# A nanobody against the bacterial regulatory protein MerR

## The starting design

MerR target sequence: MLISEFSLKSGLSRETVRFYVRLGLLHPQTTSKGGRNPYQQFQQDDLAAAELIRVGQALGLSLKEIAVLTEKRRGGKLPLKGRIELMKAQLTQLDLKAIKIERLKTYVRAKIAWQEHGEKGPEPKLDPAI

Starting nanobody sequence: EVQLVESGGGLVQAGGSLRLSCAASGFISSNDLITWYRQAPGKEREWVAAIFDDDWPTYADSVKGRFTISRDNSKNTVYLQMNSLKPEDTAVYYCNVERLVGINTVESYWGQGTQVTVSS

Predicted complex (target, then binder):
Amino acid sequence: MLISEFSLKSGLSRETVRFYVRLGLLHPQTTSKGGRNPYQQFQQDDLAAAELIRVGQALGLSLKEIAVLTEKRRGGKLPLKGRIELMKAQLTQLDLKAIKIERLKTYVRAKIAWQEHGEKGPEPKLDPAI
Amino acid sequence: EVQLVESGGGLVQAGGSLRLSCAASGFISSNDLITWYRQAPGKEREWVAAIFDDDWPTYADSVKGRFTISRDNSKNTVYLQMNSLKPEDTAVYYCNVERLVGINTVESYWGQGTQVTVSS
């Protein structure tokens, strides 16, 4: 599929797709069929790579960490036990983020209540450790 | 806002070498992708080399093995070492900084370019 169809199916903008291609995280085939402008052709495996990249970023992995995962996946070097352990580690990180989000919501609720009472008394403060 | 200034272009014989520099004003992080592009007369702009951080270079097939991109984050400067130059490398060379914002937005900044001319 060409970049326009790939962009639609992956949910990534064309600029973001090109960014990942320049990083070597996506590996489209280049074809030059009688034209001056070679076309990049993306395959179903590139959609799987794009999904892994999106999930990794949502989980807070660096692009370098994501690159390691995408190379292991392409090389078949992620056995099931290792994939389970990776997902368990990511779940732990998500639990930590959920705690942080809940603390932020508590602050916002306190700020709203203080403002609804005319900003009287001590202003709620966000915990600096967050 | 990032401002980019390319330098080091010029006229060189085929087989020769040039080193381009891209100096940045403003903040460039290790998470910005810095790319050298080139545009020959009558052709579309094409990427030639990119670097993420200071240790993750990538190259277009047409320049692989001949060009080397490097980055000095302490000087806010990116270099393109061009060896074994060919007349088809003749182009204006542009420096570009791309910043991925969230999952799906790319902020992009361009320099004004430096001319490279390779004579036969």
């Amino acid at each position: 599929m060409l970049i326009s169809e790939f962009s639609l199916k992956s949910g990534l903008s064309r600029e973001t797709v090109r960014f990942y291609v320049r990083l070597g995280l996506l590996h489209p085939q280049t074809t030059s069929k009688g034209g001056r402008n070679p076309y990049q052709q993306f395959q179903q495996d590139d959609l799987a790579a794009a999904e892994l990249i999106r999930v990794g970023q949502a989980l807070g992995l660096s692009l370098k960490e994501i690159a390691v995962l995408t190379e292991k996946r392409r090389g078949g070097k992620l056995p099931l036990k290792g994939r389970i352990e990776l997902m368990k580690a990511q779940l732990t990180q998500l639990d930590l983020k959920a705690i942080k989000i809940e603390r932020l919501k508590t602050y916002v609720r306190a700020k709203i209540a203080w403002q609804e009472h005319g900003e009287k008394g001590p202003e709620p403060k966000l915990d600096p450790a967050i | 806002e990032v401002q980019l200034v390319e330098s080091g272009g010029g006229l060189v014989q085929a087989g020769g070498s040039l080193r381009l520099s891209c100096a940045a004003s403003g903040f460039i992080s290790s998470n910005d992708l810095i790319t050298w592009y080139r545009q020959a007369p009558g052709k579309e702009r094409e990427w030639v080399a990119a670097i993420f951080d200071d240790d993750w270079p990538t190259y277009a097939d047409s320049v692989k093995g001949r060009f080397t991109i490097s980055r000095d984050n302490s000087k806010n400067t990116v270099y393109l070492q061009m060896n074994s130059l060919k007349p088809e490398d003749t182009a204006v060379y542009y420096c570009n900084v791309e910043r991925l914002v969230g999952i799906n937005t790319v902020e992009s900044y361009w320099g004004q370019g430096t001319q490279v001319t390779v004579s036969s």

All complexes here are computer models, and all binding outcomes are predicted from them rather than measured. Residues are numbered sequentially along each chain, without an antibody numbering scheme.

The nanobody sits on a mostly helical surface, using all three binding loops. In CDR1, Leu33 rests on target Phe19 and Leu23. In CDR2, Phe52 and Trp56 cover target Leu23 and Leu63, while Asp53 and Asp55 form salt bridges with target Lys64. In CDR3, Leu100 meets target Phe19 and Tyr20, and Asn104 hydrogen-bonds to target Gly11, Ser13 and Thr16. Target Arg22 is surrounded by the binder's Thr35, Tyr37, Trp47, Thr58 and Glu98.

## Contacts across the three loops

Bearing threonine 35 to histidine and isoleucine 103 to valine, the binder is predicted to bind less strongly than the start. His35 still lies against target Arg22, but binder Tyr37 loses its hydrogen bond to that arginine. The shorter Val103 brushes only target Thr16, whereas isoleucine also reaches Leu12, Tyr20, Arg54 and Gln57.

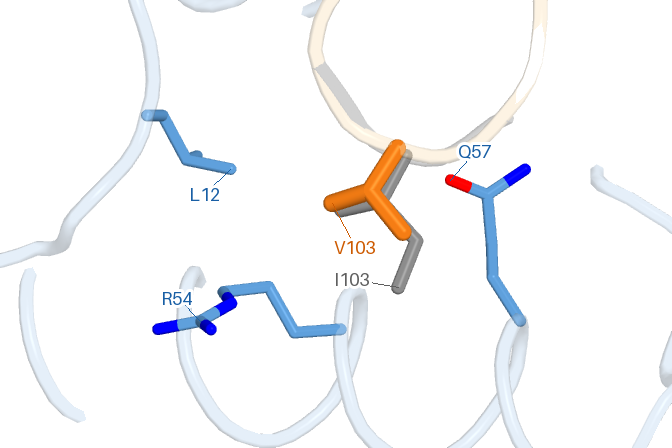
Isoleucine 103 to valine near target Leu12, Arg54 and Gln57, with the old side chain gray, the new one orange and target residues blue. In every panel, a dashed line is a polar contact in that particular model; the description keeps to bonds found in a majority of the models.

For aspartate 53 to arginine, asparagine 104 to aspartate and valine 106 to isoleucine, the computed result is a loss in binding. Arg53 gives up the salt bridge to target Lys64, and Asp104 drops the bond to target Gly11's backbone. These losses may outweigh Ile106's wider reach, from target Glu15 onto Thr16 and Phe19.

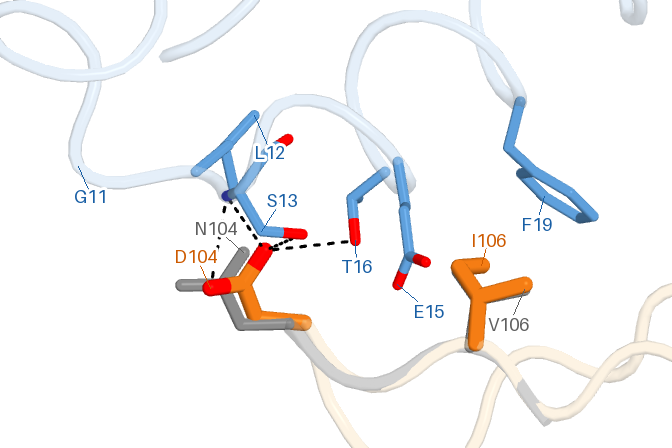
Asparagine 104 to aspartate and valine 106 to isoleucine near target Gly11, Ser13, Glu15, Thr16 and Phe19.

The mutant with phenylalanine 52 to tryptophan and asparagine 104 to leucine, modelled with the target, is seemingly a far weaker binder. It finds no reliable placement, so its contacts are unknown. Leucine cannot make asparagine's side-chain hydrogen bonds, and tryptophan may crowd target Leu23 and Leu63.

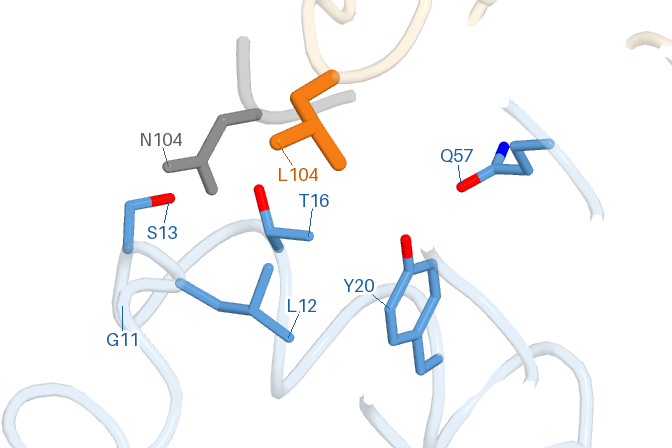
Asparagine 104 to leucine near target Gly11, Leu12, Ser13 and Thr16.

The model suggests that phenylalanine 52 to arginine, glutamate 98 to aspartate and asparagine 104 to histidine together greatly hinder recognition. The binding geometry is uncertain. Plausibly, arginine's charge suits the target's leucines poorly, and histidine cannot reproduce asparagine's bonding pattern.

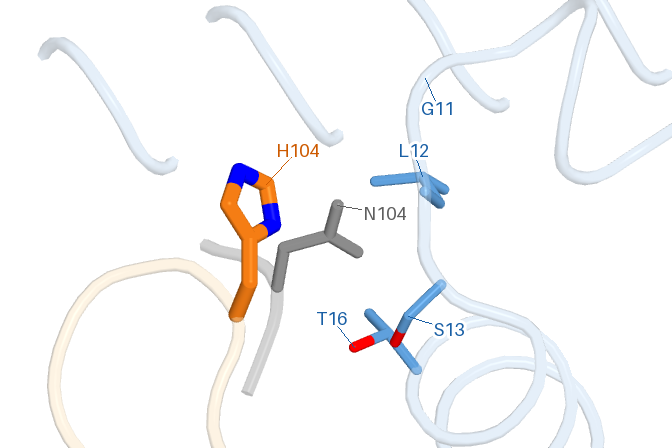
Asparagine 104 to histidine near target Gly11, Leu12, Ser13 and Thr16.

With tryptophan 56 to phenylalanine, leucine 100 to tyrosine and asparagine 104 to methionine, predicted recognition is far poorer than at the start. No dependable complex emerges. The original Trp56 bonds to target Leu23's backbone and spans Leu25, Leu63, Lys64 and Ala67; phenylalanine is smaller and lacks the ring NH donor.

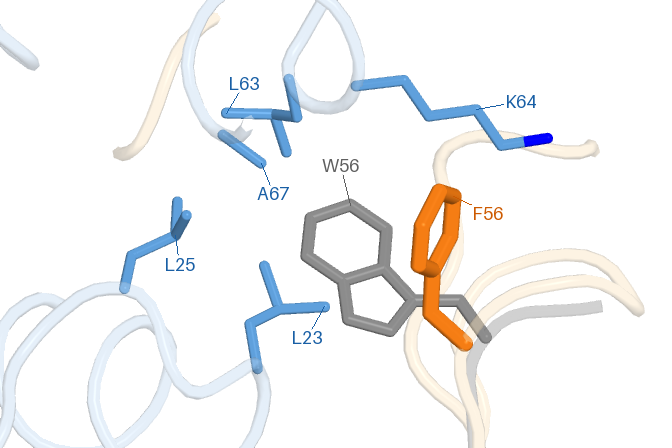
Tryptophan 56 to phenylalanine, laid onto the earlier pose, near target Leu23, Leu25, Leu63, Lys64 and Ala67.

## Around target Phe19 and Arg22

Carrying leucine 33 to lysine and phenylalanine 52 to leucine, the binder is expected to bind less strongly. Lys33 brings a like charge close to target Arg22, which may explain why binder Thr35, Tyr37 and Trp47 lose contacts there. Leu52 touches target Leu63 and Lys64, and binder Asn31 gains a bond to that leucine's backbone.

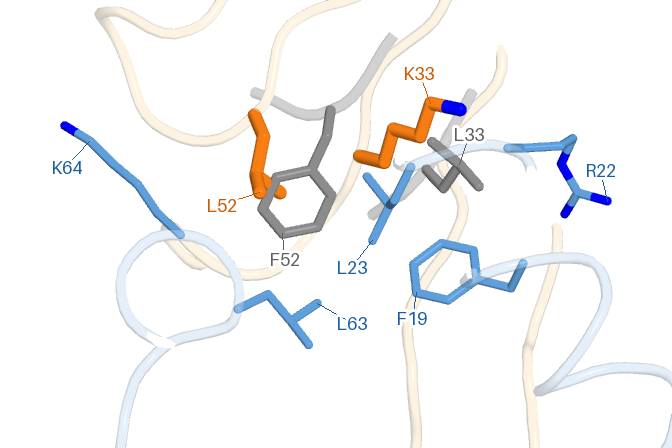
Leucine 33 to lysine and phenylalanine 52 to leucine near target Phe19, Arg22, Leu23, Leu63 and Lys64.

For alanine 50 to glycine with glutamate 98 to aspartate, the prediction is a loss relative to the start. Asp98 keeps both the salt bridge to target Arg22 and the contact with Phe19. Gly50 loses alanine's faint touch on that arginine, binder Thr35 also leaves it, and binder Trp56 loses its hydrogen bond.

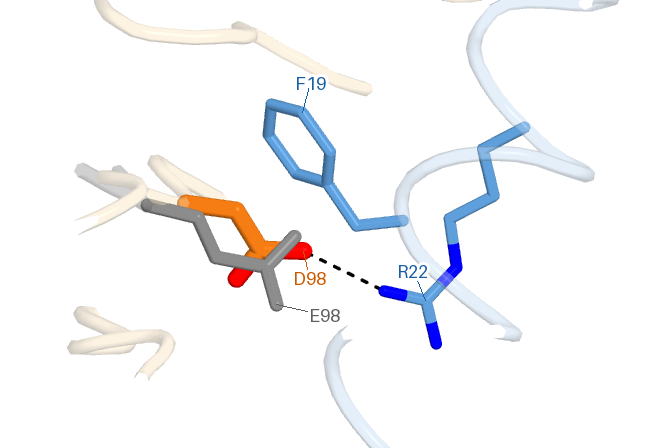
Glutamate 98 to aspartate near target Phe19 and Arg22.

The mutant with glutamate 98 to glycine and valine 106 to isoleucine is, as modelled, a stronger binder, and becomes the best design so far. Gly98 sacrifices the salt bridge to target Arg22, but binder Leu33 now contacts that arginine and binder Thr35 hydrogen-bonds to it. Ile106 adds target Thr16 and Phe19 to its contacts, and binder Ile103's backbone bonds to target Gln57. These gains may repay the lost charge pair, though neither mutation is tested alone. Both carry forward.

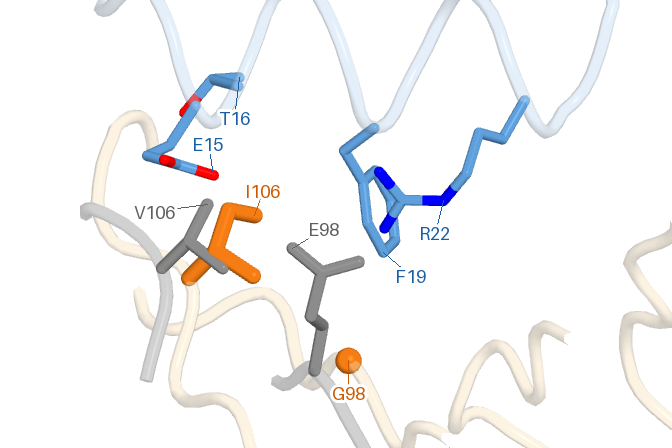
Valine 106 to isoleucine and glutamate 98 to glycine near target Glu15, Thr16, Phe19 and Arg22.

## The edge of CDR1 and the base of CDR3

The model suggests that asparagine 31 to aspartate with isoleucine 34 to methionine leaves recognition about unchanged. Neither position holds a steady target contact before or after, and neither mutation is kept.

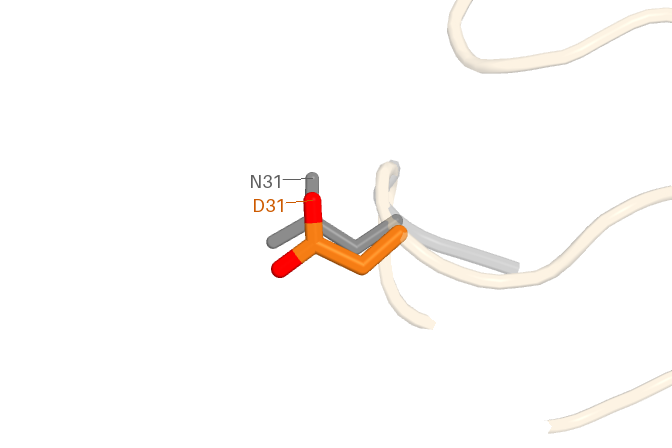
Asparagine 31 to aspartate, with no target residue close enough to draw.

With asparagine 31 to aspartate, glycine 98 to aspartate and valine 101 to threonine, predicted recognition roughly equals that of the best design so far, which stays. Asp98 restores the salt bridge to target Arg22, while binder Trp56 and Thr58 lose packing against target Leu23. Asp31 only grazes target Leu63, and position 101 has no lasting contact.

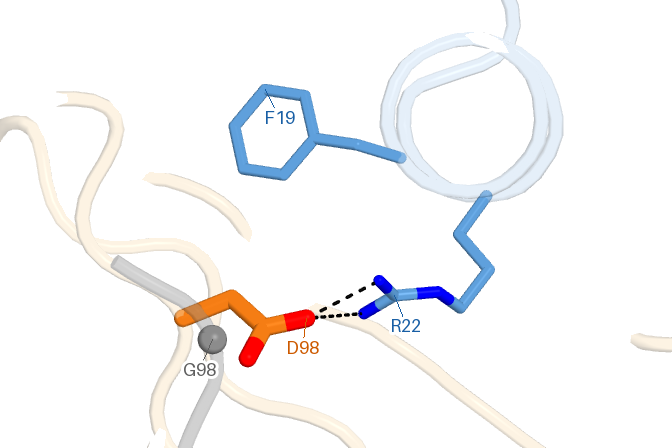
Glycine 98 to aspartate near target Phe19 and Arg22.

## The loops against the target's helices

Bearing threonine 58 to glutamine and isoleucine 106 to asparagine, the binder is predicted to bind far less strongly. Gln58 reaches target Gly24 but loses threonine's bond to target Arg22's backbone. Asn106 trades isoleucine's packing for a hydrogen bond to target Thr16. Binder Trp56 and Asn104 lose hydrogen bonds too, suggesting that both loops are disturbed.

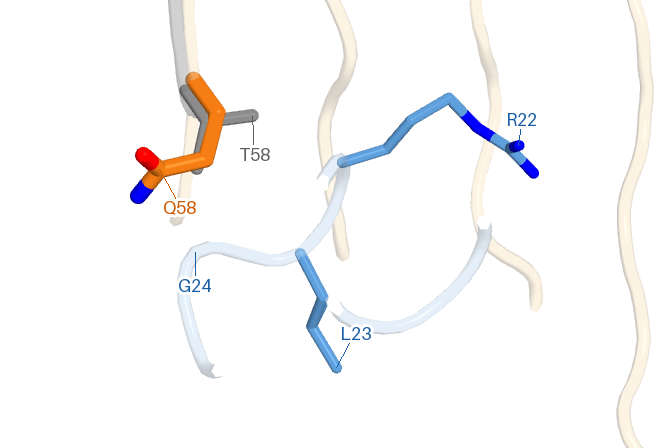
Threonine 58 to glutamine near target Arg22, Leu23 and Gly24.

For tryptophan 56 to arginine with leucine 100 to phenylalanine, the computed result is a large loss. The mutant cannot be placed with confidence. Arginine would bring positive charge to a largely nonpolar patch beside target Lys64, and phenylalanine may fit poorly against target Phe19.

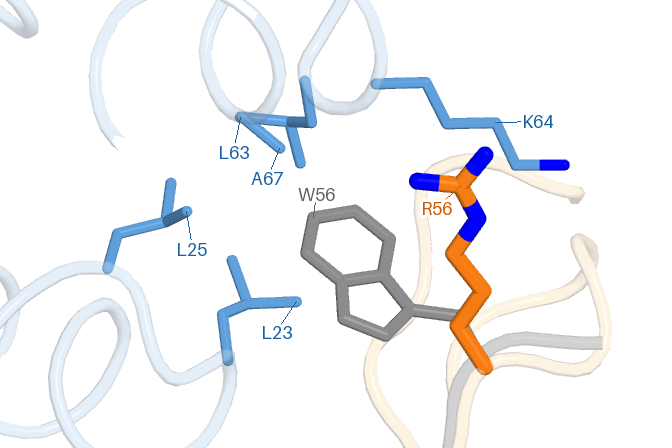
Tryptophan 56 to arginine, laid onto the earlier pose, near target Leu23, Leu25, Leu63, Lys64 and Ala67.

The mutant with just asparagine 31 to aspartate and glycine 98 to aspartate seems no different as a binder when modelled, and is not kept. Asp98 again pairs with target Arg22 and rests on Phe19, while Asp31 skims target Leu63. The contacts do not explain why the salt bridge brings no gain.

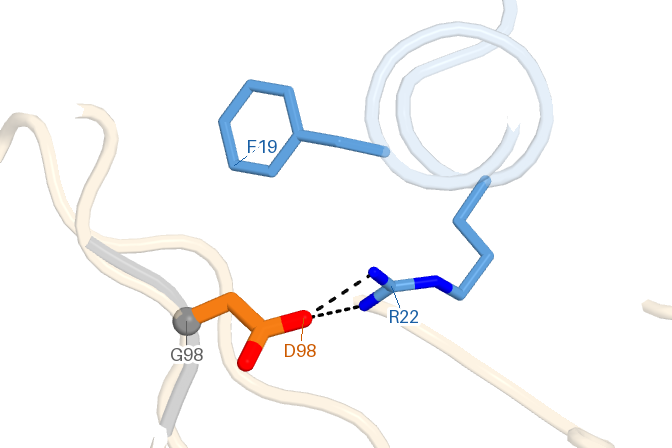
Glycine 98 to aspartate beside target Phe19 and Arg22.

The model suggests that leucine 33 to tyrosine, leucine 100 to tyrosine and isoleucine 103 to threonine severely hinder recognition. No trustworthy arrangement results. Both original leucines lie against target Phe19, where larger rings may crowd each other, and threonine may weaken the packing with target Gln57.

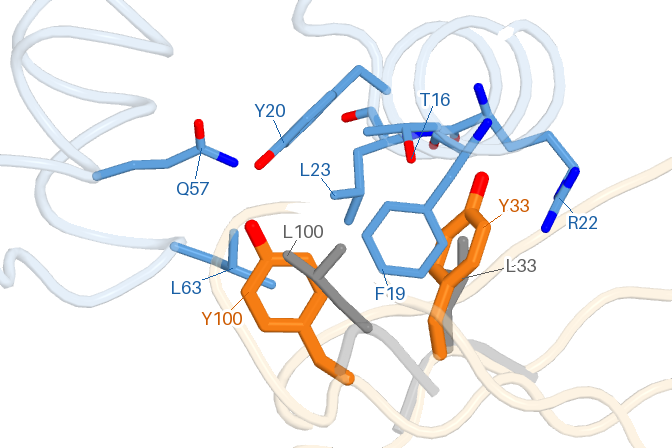
Leucines 33 and 100 to tyrosine, laid onto the earlier pose, near target Phe19, Tyr20, Arg22 and Leu23.

With glycine 98 to isoleucine and isoleucine 103 to valine, predicted recognition is far poorer. Ile98 settles against target Phe19, but binder Thr35 and Tyr37 lose their hydrogen bonds to target Arg22, perhaps because the branched side chain displaces it. Val103 loses the backbone bond and close packing with target Gln57.

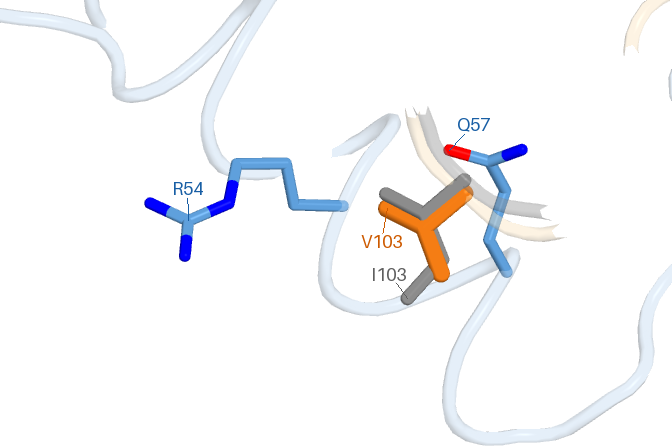
Isoleucine 103 to valine near target Arg54 and Gln57.

Carrying tryptophan 56 to tyrosine and glycine 98 to leucine, the binder is expected to bind much less strongly. Its position on the target is unresolved. Tyrosine may miss tryptophan's bond to target Leu23, and leucine would put nonpolar bulk near target Arg22.

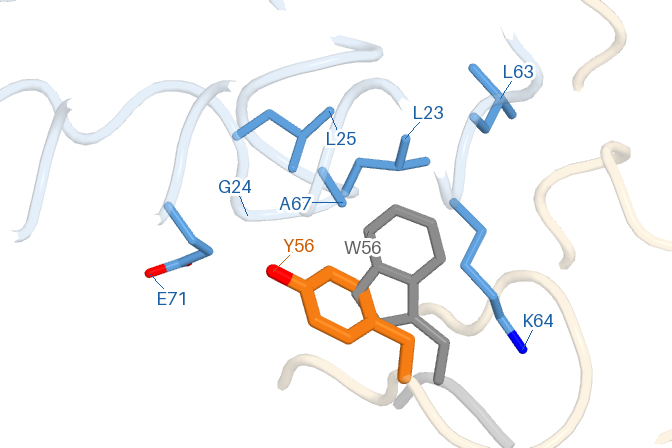
Tryptophan 56 to tyrosine near target Leu23, Leu25, Leu63, Lys64 and Ala67.

For leucine 33 to lysine with leucine 100 to tyrosine, the prediction is a large loss against the best design so far. Without a credible docked structure, repulsion from target Arg22 and crowding at target Phe19 are only possible causes.

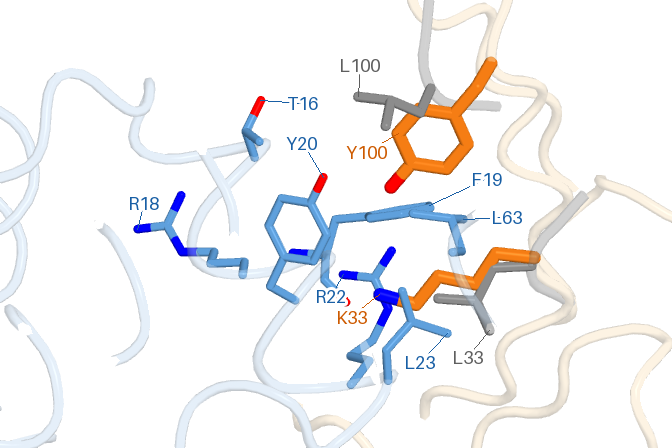
Leucine 33 to lysine and leucine 100 to tyrosine, laid onto the earlier pose, near target Phe19, Tyr20, Arg22 and Leu23.

The mutant with phenylalanine 52 to leucine, glycine 98 to aspartate and valine 101 to threonine is modelled as a stronger binder, and all three mutations are kept. Leu52 retains contact with target Leu23, Leu63 and Lys64, Asp98 pairs with target Arg22, and Thr101 makes no steady contact. Binder Trp56 loses some packing, but binder Asn31 now meets target Ser62 and bonds to target Leu63's backbone. That bond also appears in the earlier Leu52 mutant, so the smaller side chain may let CDR1 approach, although no mutant isolates this effect.

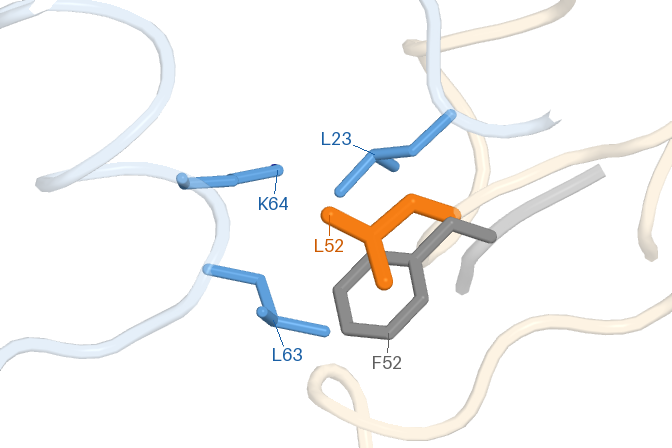
Phenylalanine 52 to leucine near target Leu23, Leu63 and Lys64.

## The whole interface

The best design overall: EVQLVESGGGLVQAGGSLRLSCAASGFISSNDLITWYRQAPGKEREWVAAILDDDWPTYADSVKGRFTISRDNSKNTVYLQMNSLKPEDTAVYYCNVDRLTGINTIESYWGQGTQVTVSS

It differs from the start by phenylalanine 52 to leucine, glutamate 98 to aspartate, valine 101 to threonine and valine 106 to isoleucine. Its predicted binding is far better, with moderate confidence in the modelled interface.

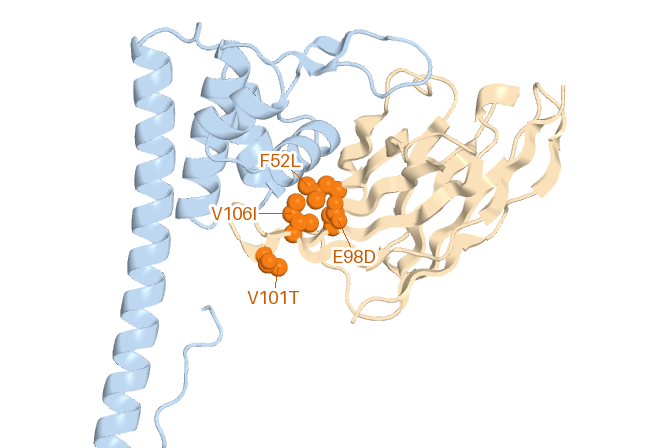
The final complex, with the target pale blue, the binder pale orange and side chains that differ from the start as orange spheres.

Because every mutant combines mutations, preferences at single positions are inferences. Around target Phe19 and Leu23, the predictions favor medium-sized aliphatic side chains: the binder's Leu33, Leu52, Leu100 and Ile106. At target Arg22, they favor hydrogen bonds from binder Thr35, Tyr37 and Thr58, with aspartate or glycine at binder position 98. Target Lys64 is matched by the binder's acidic Asp53 and Asp55. The predictions also favor keeping binder Asn31, Trp56 and Asn104, which bond to the target's backbone, and binder Ile103 beside target Gln57.

They disfavor combinations that put positive charge at binder positions 33, 52, 53 or 56, aromatic rings at 33 or 100, or bulky nonpolar side chains at 98, as well as those that replace Trp56, Ile103 or Asn104.